# Side-chain replacements in a minibinder against a Bacteroidota zinc-finger protein

The target is a zinc-finger domain-containing protein from Bacteroidota, and the sequence used may represent a single domain. The site is a helical surface that mixes charged, aliphatic and aromatic side chains. The binder has 89 residues in three helices.

Target sequence: MINRWKLSCRAATELMERQLREELNRSEKIKLGLHTLICSACRRYEKQTQLIEQLFRAKEKAAMEAKTEAQIEILEEKILEELKRKDLD

Starting binder sequence: QSLEELDVLILKALKEALKNFLIAAENGIISIEAMEIAKKRLRKNIDKFAKMLVNPDLEEDVKDLKKDFAKVAKKVDKIIAKEKKAESQ

Predicted starting complex, target first:
């Protein structure tokens, strides 16, 4: 039982890699889907991968927003200093 | 979520992924192909994280993570070699 389960997980990970290349037929897609519903290790692996990708995307978005805000603040300070020097108000 | 707080979360997720990768490899849960794929992805993610790190408090932790990855990768490479030898017999 345990050895058959280990071999099934090994086969599932190979199917997951082939699925990324869109090489699975209908039967293989069904077998993979059933395995991931039953095997918590494969499900956890998928969730962990998704979490890391989500965190990287969140950081990239936040970094872009912070850079834009800093650039706007620097520009605003320069404009206000220039207006103050010219005594426009 | 500040960029520094996101760095903490990404570090934590990468450390968990590395730990779970070693456990899965040592217990024979994932295939040789999956071990190679996961190793490459972890290295890529760790290198990406190191390049985008903004939290100065984590510089030593990232250094330690890279060292831990090298140790895990070495162990996993030995497991792969052992399993390839067994399969060819």
């Amino acid at each position: 039982m345990i050895n058959r389960w280990k071999l099934s997980c090994r086969a599932a990970t190979e199917l997951m890699e082939r699925q990324l290349r869109e090489e699975l037929n209908r039967s293989e897609k069904i077998k993979l889907g059933l395995h991931t519903l039953i095997c918590s290790a494969c499900r956890r692996y998928e969730k962990q991968t998704q979490l890391i990708e989500q965190l990287f995307r969140a950081k990239e978005k936040a970094a872009m927003e912070a850079k834009t805000e800093a650039q706007i603040e620097i520009l605003e300070e320069k404009i206000l200093e220039e207006l103050k020097r010219k005594d426009l108000d | 979520q500040s960029l520094e707080e996101l760095d903490v979360l990404i570090l934590k997720a990468l450390k968990e992924a590395l730990k779970n990768f070693l456990i899965a490899a040592e217990n024979g849960i994932i295939s040789i192909e999956a071990m190679e794929i996961a190793k490459k992805r972890l290295r890529k993610n760790i290198d990406k994280f190191a390049k985008m790190l903004v939290n100065p408090d984590l510089e030593e932790d990232v250094k330690d993570l890279k060292k831990d990855f090298a140790k895990v990768a070495k162990k996993v490479d030995k497991i792969i070699a052992k399993e390839k030898k067994a399969e060819s017999q």

All structures are predicted, and every binding outcome is computed from their interfaces rather than measured. Each round makes one replacement in the template, meaning the best design so far.

## Round 1

K to S at position 48 alters a helix 2 lysine that rests on target F56 and forms a salt bridge with target E60. Predicted affinity turns out essentially unchanged, and the template is kept.

Serine only grazes F56, the salt bridge disappears, and binder R41 loses a hydrogen bond to target Y45. The lysine's ion pair may contribute little, as is common for charges exposed to water.

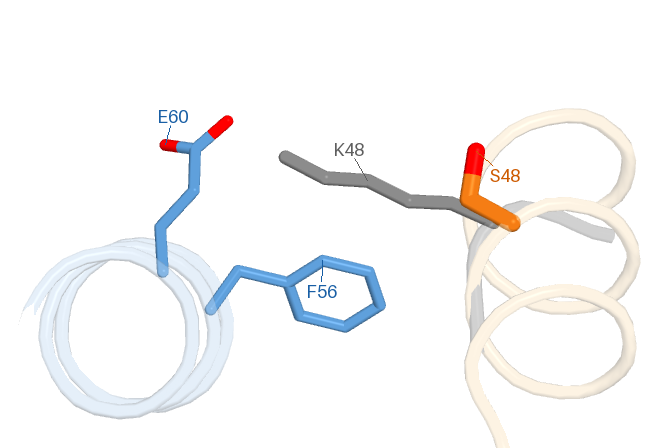
K to S at binder position 48, with the old side chain in gray, the new one in orange and target F56 and E60 in blue. Throughout, dashed lines are the polar contacts of just the one model drawn; the description keeps to bonds found in a majority of the models.

## Round 2

L to D at position 6 changes a helix 1 leucine lying against target A58 and K59. The computed consequence for complex formation is a large loss, and the template stands.

The variant cannot be placed on the target reliably. Leucine probably covers the alanine and the hydrocarbon stem of the lysine, a job that a short, charged aspartate does poorly.

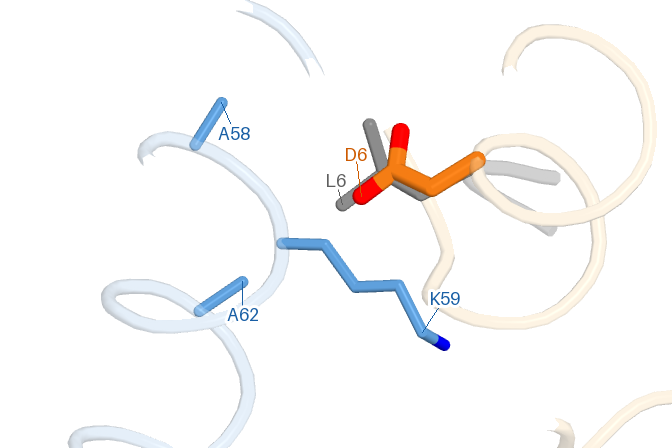
L to D at binder position 6, with target A58, K59 and A62.

## Round 3

A to G at position 17 removes a helix 1 methyl group that contacts target Q48. Compared with the template, this produces tighter predicted binding, and the variant becomes the new template.

Glycine sits only lightly against target Q48 and I52. Binder A13 gains a backbone hydrogen bond to Q48 and contact with target L51, and binder A24 meets target Y45, while binder R41 loses its hydrogen bond to that tyrosine. Glycine usually destabilizes helices, but here it may let helix 1 settle closer to the target.

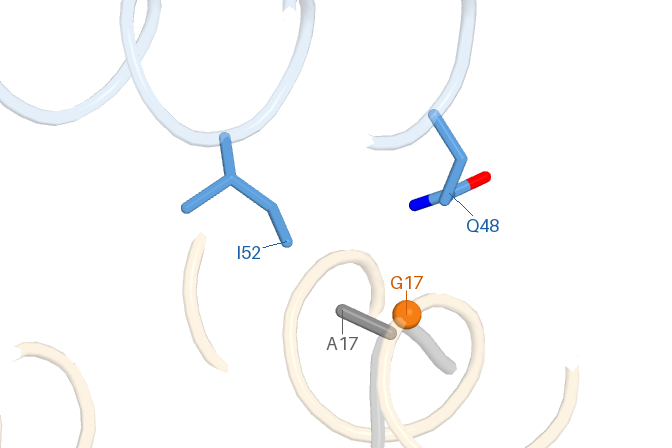
A to G at binder position 17, with target Q48 and I52.

## Round 4

A to G at position 13 acts one turn earlier in helix 1, where alanine touches target L51 and hydrogen-bonds to target Q48 through its backbone. Modelled affinity turns out lower, so alanine stays.

The hydrogen bond survives, but the L51 contact does not. This methyl group apparently provides useful hydrophobic packing, and a second glycine may also loosen the helix.

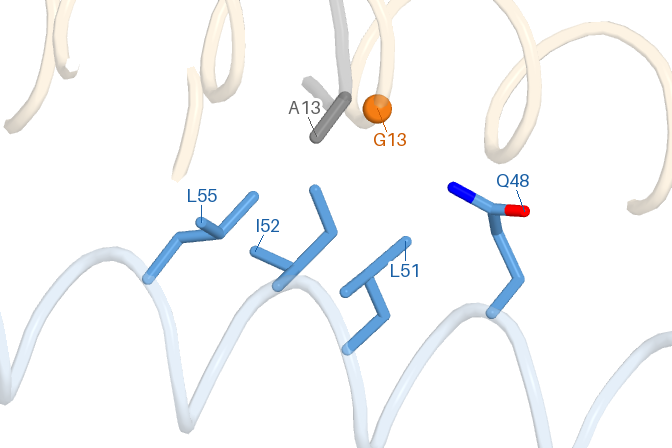
A to G at binder position 13, with target Q48, L51, I52 and L55.

## Round 5

R to L at position 41 replaces a helix 2 arginine that, in the current template, forms a salt bridge with target E17 and lies against target L20. The predicted effect on complex formation is a loss, and the replacement is dropped.

Leucine contacts target Y45 instead, and the binder shifts. Binder N20 and I30 reach target R44 and A41, respectively, but binder A24, G28 and I29 lose their respective contacts with target Y45, R10 and C9. The arginine's ion pair may help hold the binder in register.

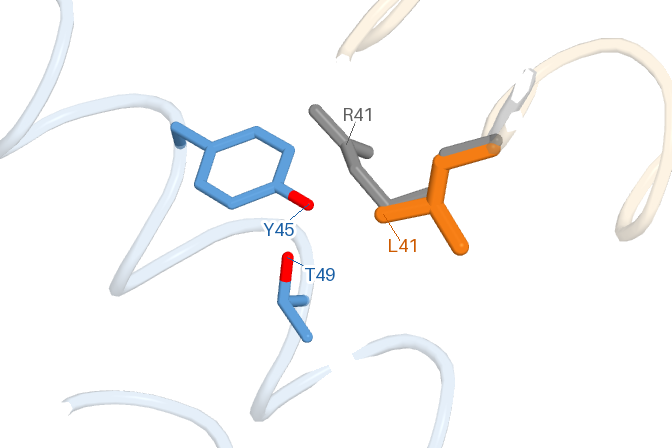
R to L at binder position 41, with target Y45 and T49 and the old binder superposed on the new pose.

## Round 6

R to K at position 41 exchanges the same arginine, the partner of target E17 and L20, for another basic residue. Relative to the template, lysine gives looser predicted binding and is not adopted.

No dependable pose emerges. Taken with the leucine variant, this suggests that neither hydrophobic bulk nor positive charge suffices alone. Arginine's longer reach and its flat guanidinium group, which can donate several hydrogen bonds, may be what suits this site.

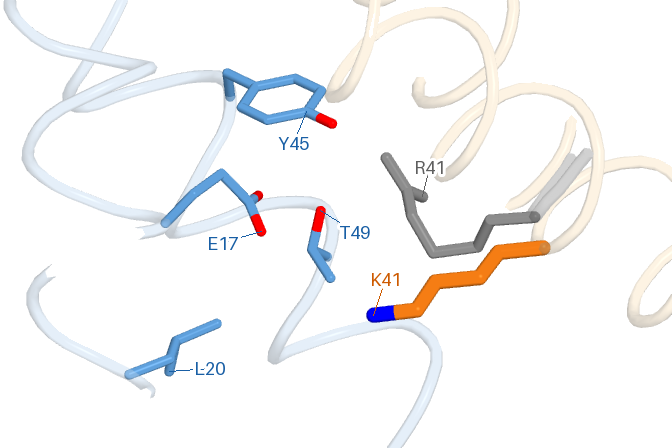
R to K at binder position 41, with target E17, L20, Y45 and T49.

## Round 7

E to D at position 16 shortens a helix 1 side chain that leans on target Q48. Predicted affinity turns out higher, and the replacement is carried forward.

Aspartate keeps the charge but scarcely reaches Q48, and binder I30 loses a backbone hydrogen bond to target R10. No added contact accounts for the gain, although reduced crowding around Q48 would agree with the result at position 17.

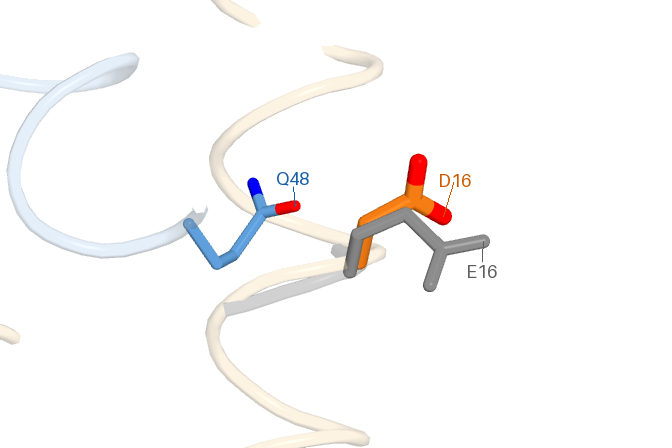
E to D at binder position 16, with target Q48.

## Round 8

N to Q at position 45 lengthens a helix 2 amide that contacts target F56. The computed complex shows no clear difference, and asparagine is retained.

Glutamine keeps the F56 contact and adds a hydrogen bond to target E53. That bond may only repay the cost of displacing water and ordering a longer side chain.

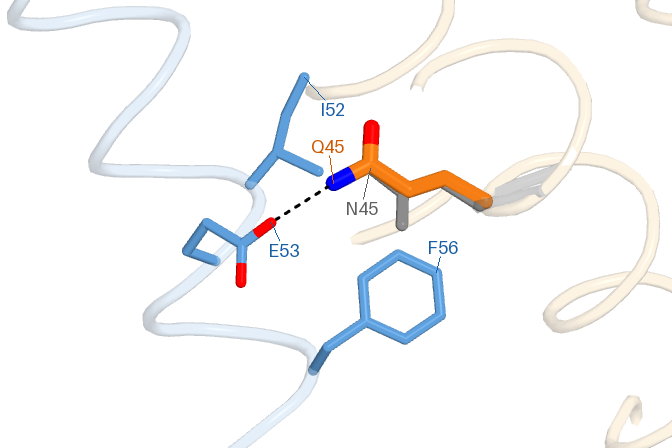
N to Q at binder position 45, with target I52, E53 and F56.

## Round 9

L to H at position 11 changes a helix 1 residue that has no persistent contact with the target. Against the template, it produces tighter predicted binding and is incorporated.

Histidine also stays clear of the target, and binder M52 loses contact with target F56. The contacts do not explain the improvement, which may arise indirectly within the binder.

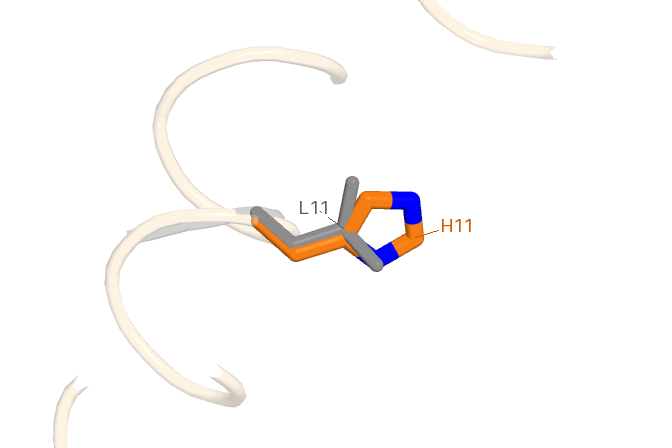
L to H at binder position 11, with no target residue near enough to be drawn.

## Round 10

A to M at position 24 enlarges a helix 1 residue that rests on target Y45. Expected affinity turns out lower, and the template is kept.

Methionine still contacts Y45. Binder N20 gains contacts with target R44 and Q48, and binder I30 regains its hydrogen bond to target R10. However, binder A13 and I29 lose backbone hydrogen bonds to target Q48 and T13, respectively, and binder L14 leaves target F56. The extra bulk probably disturbs the seating of helix 1 and the following loop.

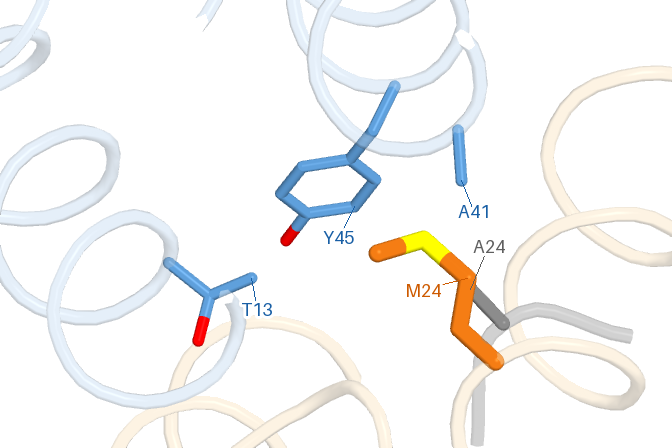
A to M at binder position 24, with target T13, A41 and Y45.

## Round 11

E to K at position 83 reverses the charge of a helix 3 residue that forms a salt bridge with target R10. The modelled consequence for complex formation is a large loss, so glutamate stays.

Lysine makes no lasting target contact. Binder R41 picks up target T49, but binder L14, N20 and I29 lose their respective contacts with target F56, Q48 and T13. Turning attraction to R10 into repulsion probably unsettles the wider interface.

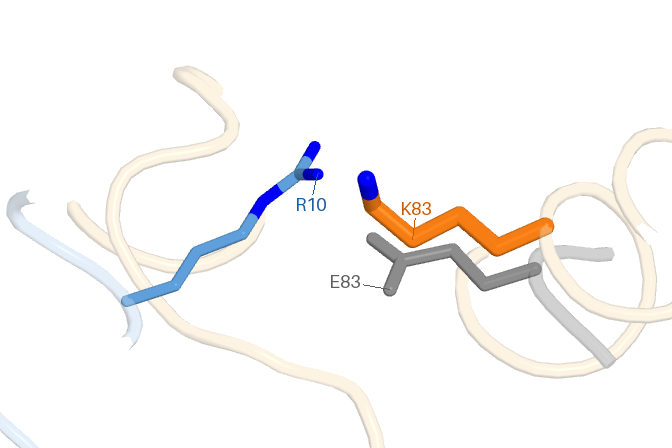
E to K at binder position 83, with target R10.

## Round 12

N to F at position 45 puts an aromatic ring in place of the asparagine beside target F56. Compared with the template, predicted binding is about equivalent, and the replacement is not taken up.

Phenylalanine contacts target I52, E53 and F56, and binder I30 recovers its hydrogen bond to target R10. Meanwhile, binder N20 and A34 separate from target Q48 and E14, respectively. As with glutamine, added contact brings no clear benefit, suggesting a tolerant position.

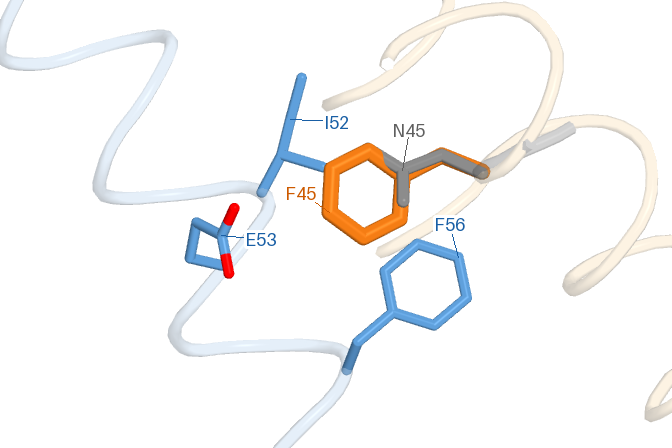
N to F at binder position 45, with target I52, E53 and F56.

## Round 13

G to A at position 28 adds a methyl group in the loop between helices 1 and 2, where the backbone hydrogen-bonds to target R10. Computed affinity turns out lower, and glycine is retained.

The hydrogen bond persists, but binder A34 loses contact with target T13 and E14. Glycine permits backbone angles that strain other residues, so alanine may distort the turn into helix 2.

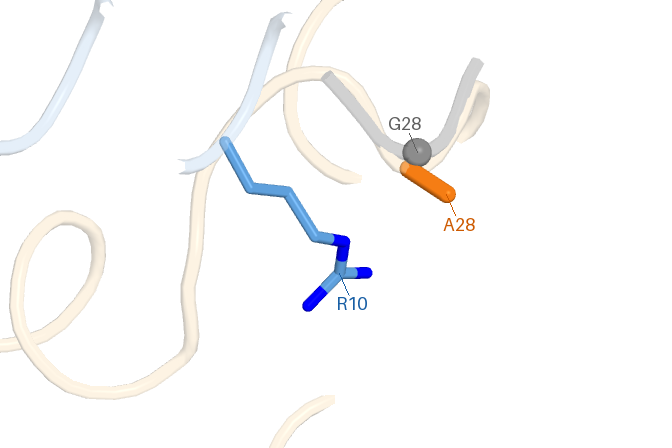
G to A at binder position 28, with target R10.

## Round 14

A to T at position 34 modifies a helix 2 residue lying against target T13 and E14. The predicted effect on complex formation is a gain, and this variant becomes the template.

Threonine only brushes target T13, E14 and E17. Binder I29 now packs against T13 in place of binder I30, but loses a backbone hydrogen bond to target R10, and binder S31 leaves E14. The branched side chain may reseat the loop favorably, though these mixed changes leave the cause uncertain.

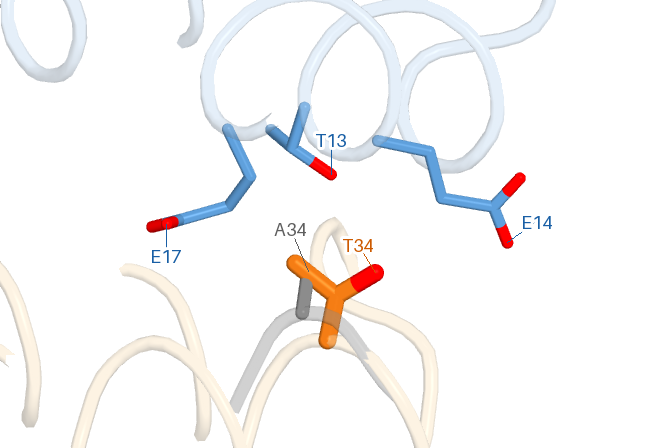
A to T at binder position 34, with target T13, E14 and E17.

## Round 15

I to A at position 29 truncates a loop residue that contacts target C9, T13 and A41 and hydrogen-bonds to T13 through its backbone. Relative to the template, this produces much looser predicted binding and is discarded.

Alanine retains only a faint contact with A41. Binder A24 and I30 leave target Y45, and binder G28 loses its bond to target R10. New contacts from binder A38 and N45, to target Y45 and I52 respectively, do not compensate. Isoleucine probably anchors the loop by filling this largely nonpolar patch.

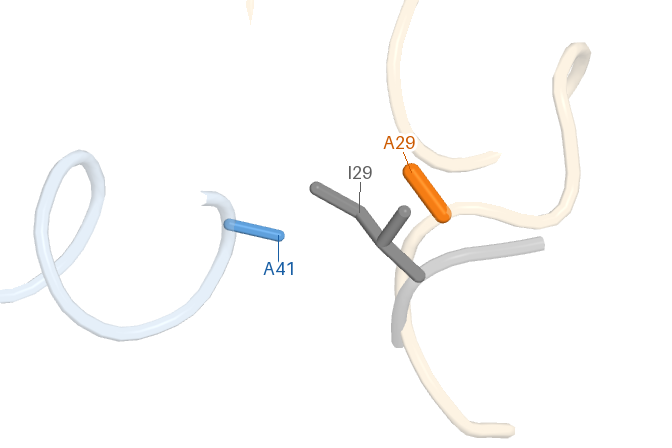
I to A at binder position 29, with target A41 and the old binder superposed on the new pose.

## Round 16

S to D at position 31 places a negative charge in the loop, where serine just reaches target R10. Predicted affinity turns out far lower, so serine stays.

Aspartate lies against R10 without forming a salt bridge. Binder N20 moves from target Q48 to R44, and binder A24 and I29 lose packing with target Y45 and T13, respectively. A carboxylate may be poorly accommodated near the acidic target E14, despite the neighboring arginine.

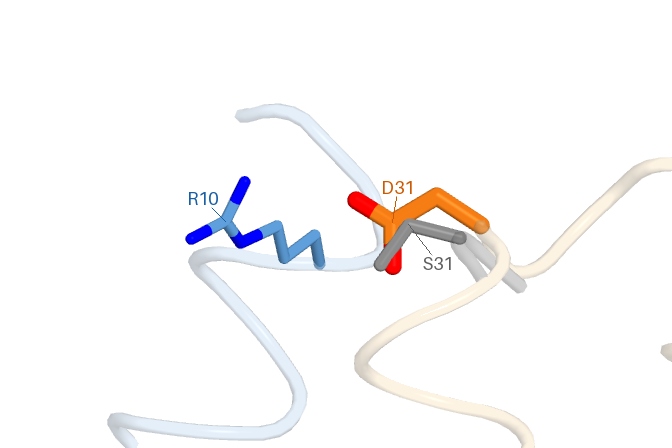
S to D at binder position 31, with target R10 and the old binder superposed on the new pose.

## Round 17

I to V at position 30 trims a loop side chain that rests on target Y45. The modelled complex shows no appreciable difference, and the template stands.

Valine contacts target T13 and Y45. Binder I29 also reaches Y45 and binder T34 packs against T13, while binder E33 approaches the like charge of target E14. The smaller branched residue seems to fill much the same role.

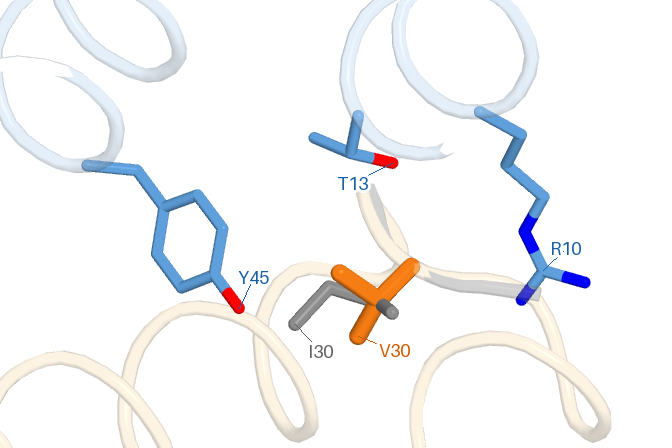
I to V at binder position 30, with target R10, T13 and Y45.

## The best design

The best design carries four replacements: L to H at position 11, E to D at position 16, A to G at position 17 and A to T at position 34. Its predicted binding is far better than that of the starting design, and its interface is modelled with confidence.

Final binder sequence: QSLEELDVLIHKALKDGLKNFLIAAENGIISIETMEIAKKRLRKNIDKFAKMLVNPDLEEDVKDLKKDFAKVAKKVDKIIAKEKKAESQ

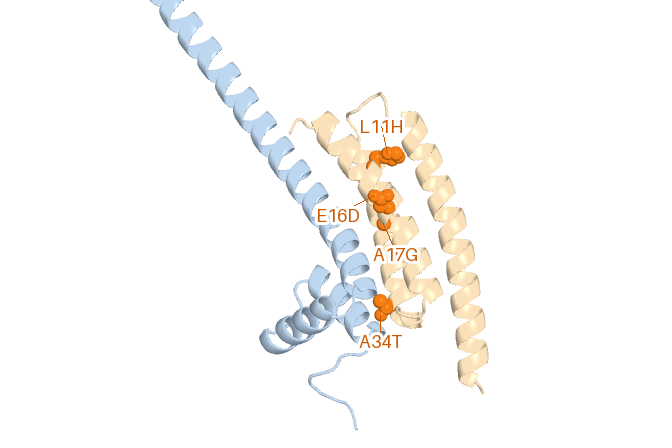
The final complex, with the target in pale blue, the binder in pale orange and the side chains that differ from the start as orange spheres.

## What the target wants from a binder

The predictions favor a hydrophobic face on binder helix 1, covering the target from L51 to A63. Binder L6 and A13 both fare better than the substitutes tried. Binder L3, L9, I10 and L14 complete this face, and binder D7 pairs with target K59, although these positions are untested. Near target Q48 and Y45, compact residues are preferred: binder D16, G17 and A24.

In the binder loop, the models favor glycine at position 28, a large hydrophobic anchor such as isoleucine at 29 and serine over aspartate at 31, followed by threonine at 34 in helix 2. Two salt bridges appear important, binder R41 with target E17 and binder E83 with target R10. Binder position 30 accepts valine, and positions 45 and 48, beside target F56, tolerate the changes tried. Histidine is favored at binder position 11 for reasons that remain unclear.

The changes to avoid, according to the predictions, are acidic residues at binder positions 6 and 31, a positive charge facing target R10, leucine or lysine in place of binder R41, added bulk at positions 24 and 28, and trimming at positions 13 and 29. Extra contacts alone do not reliably raise predicted affinity, and preserving the seating of helix 1 and the loop appears to matter more.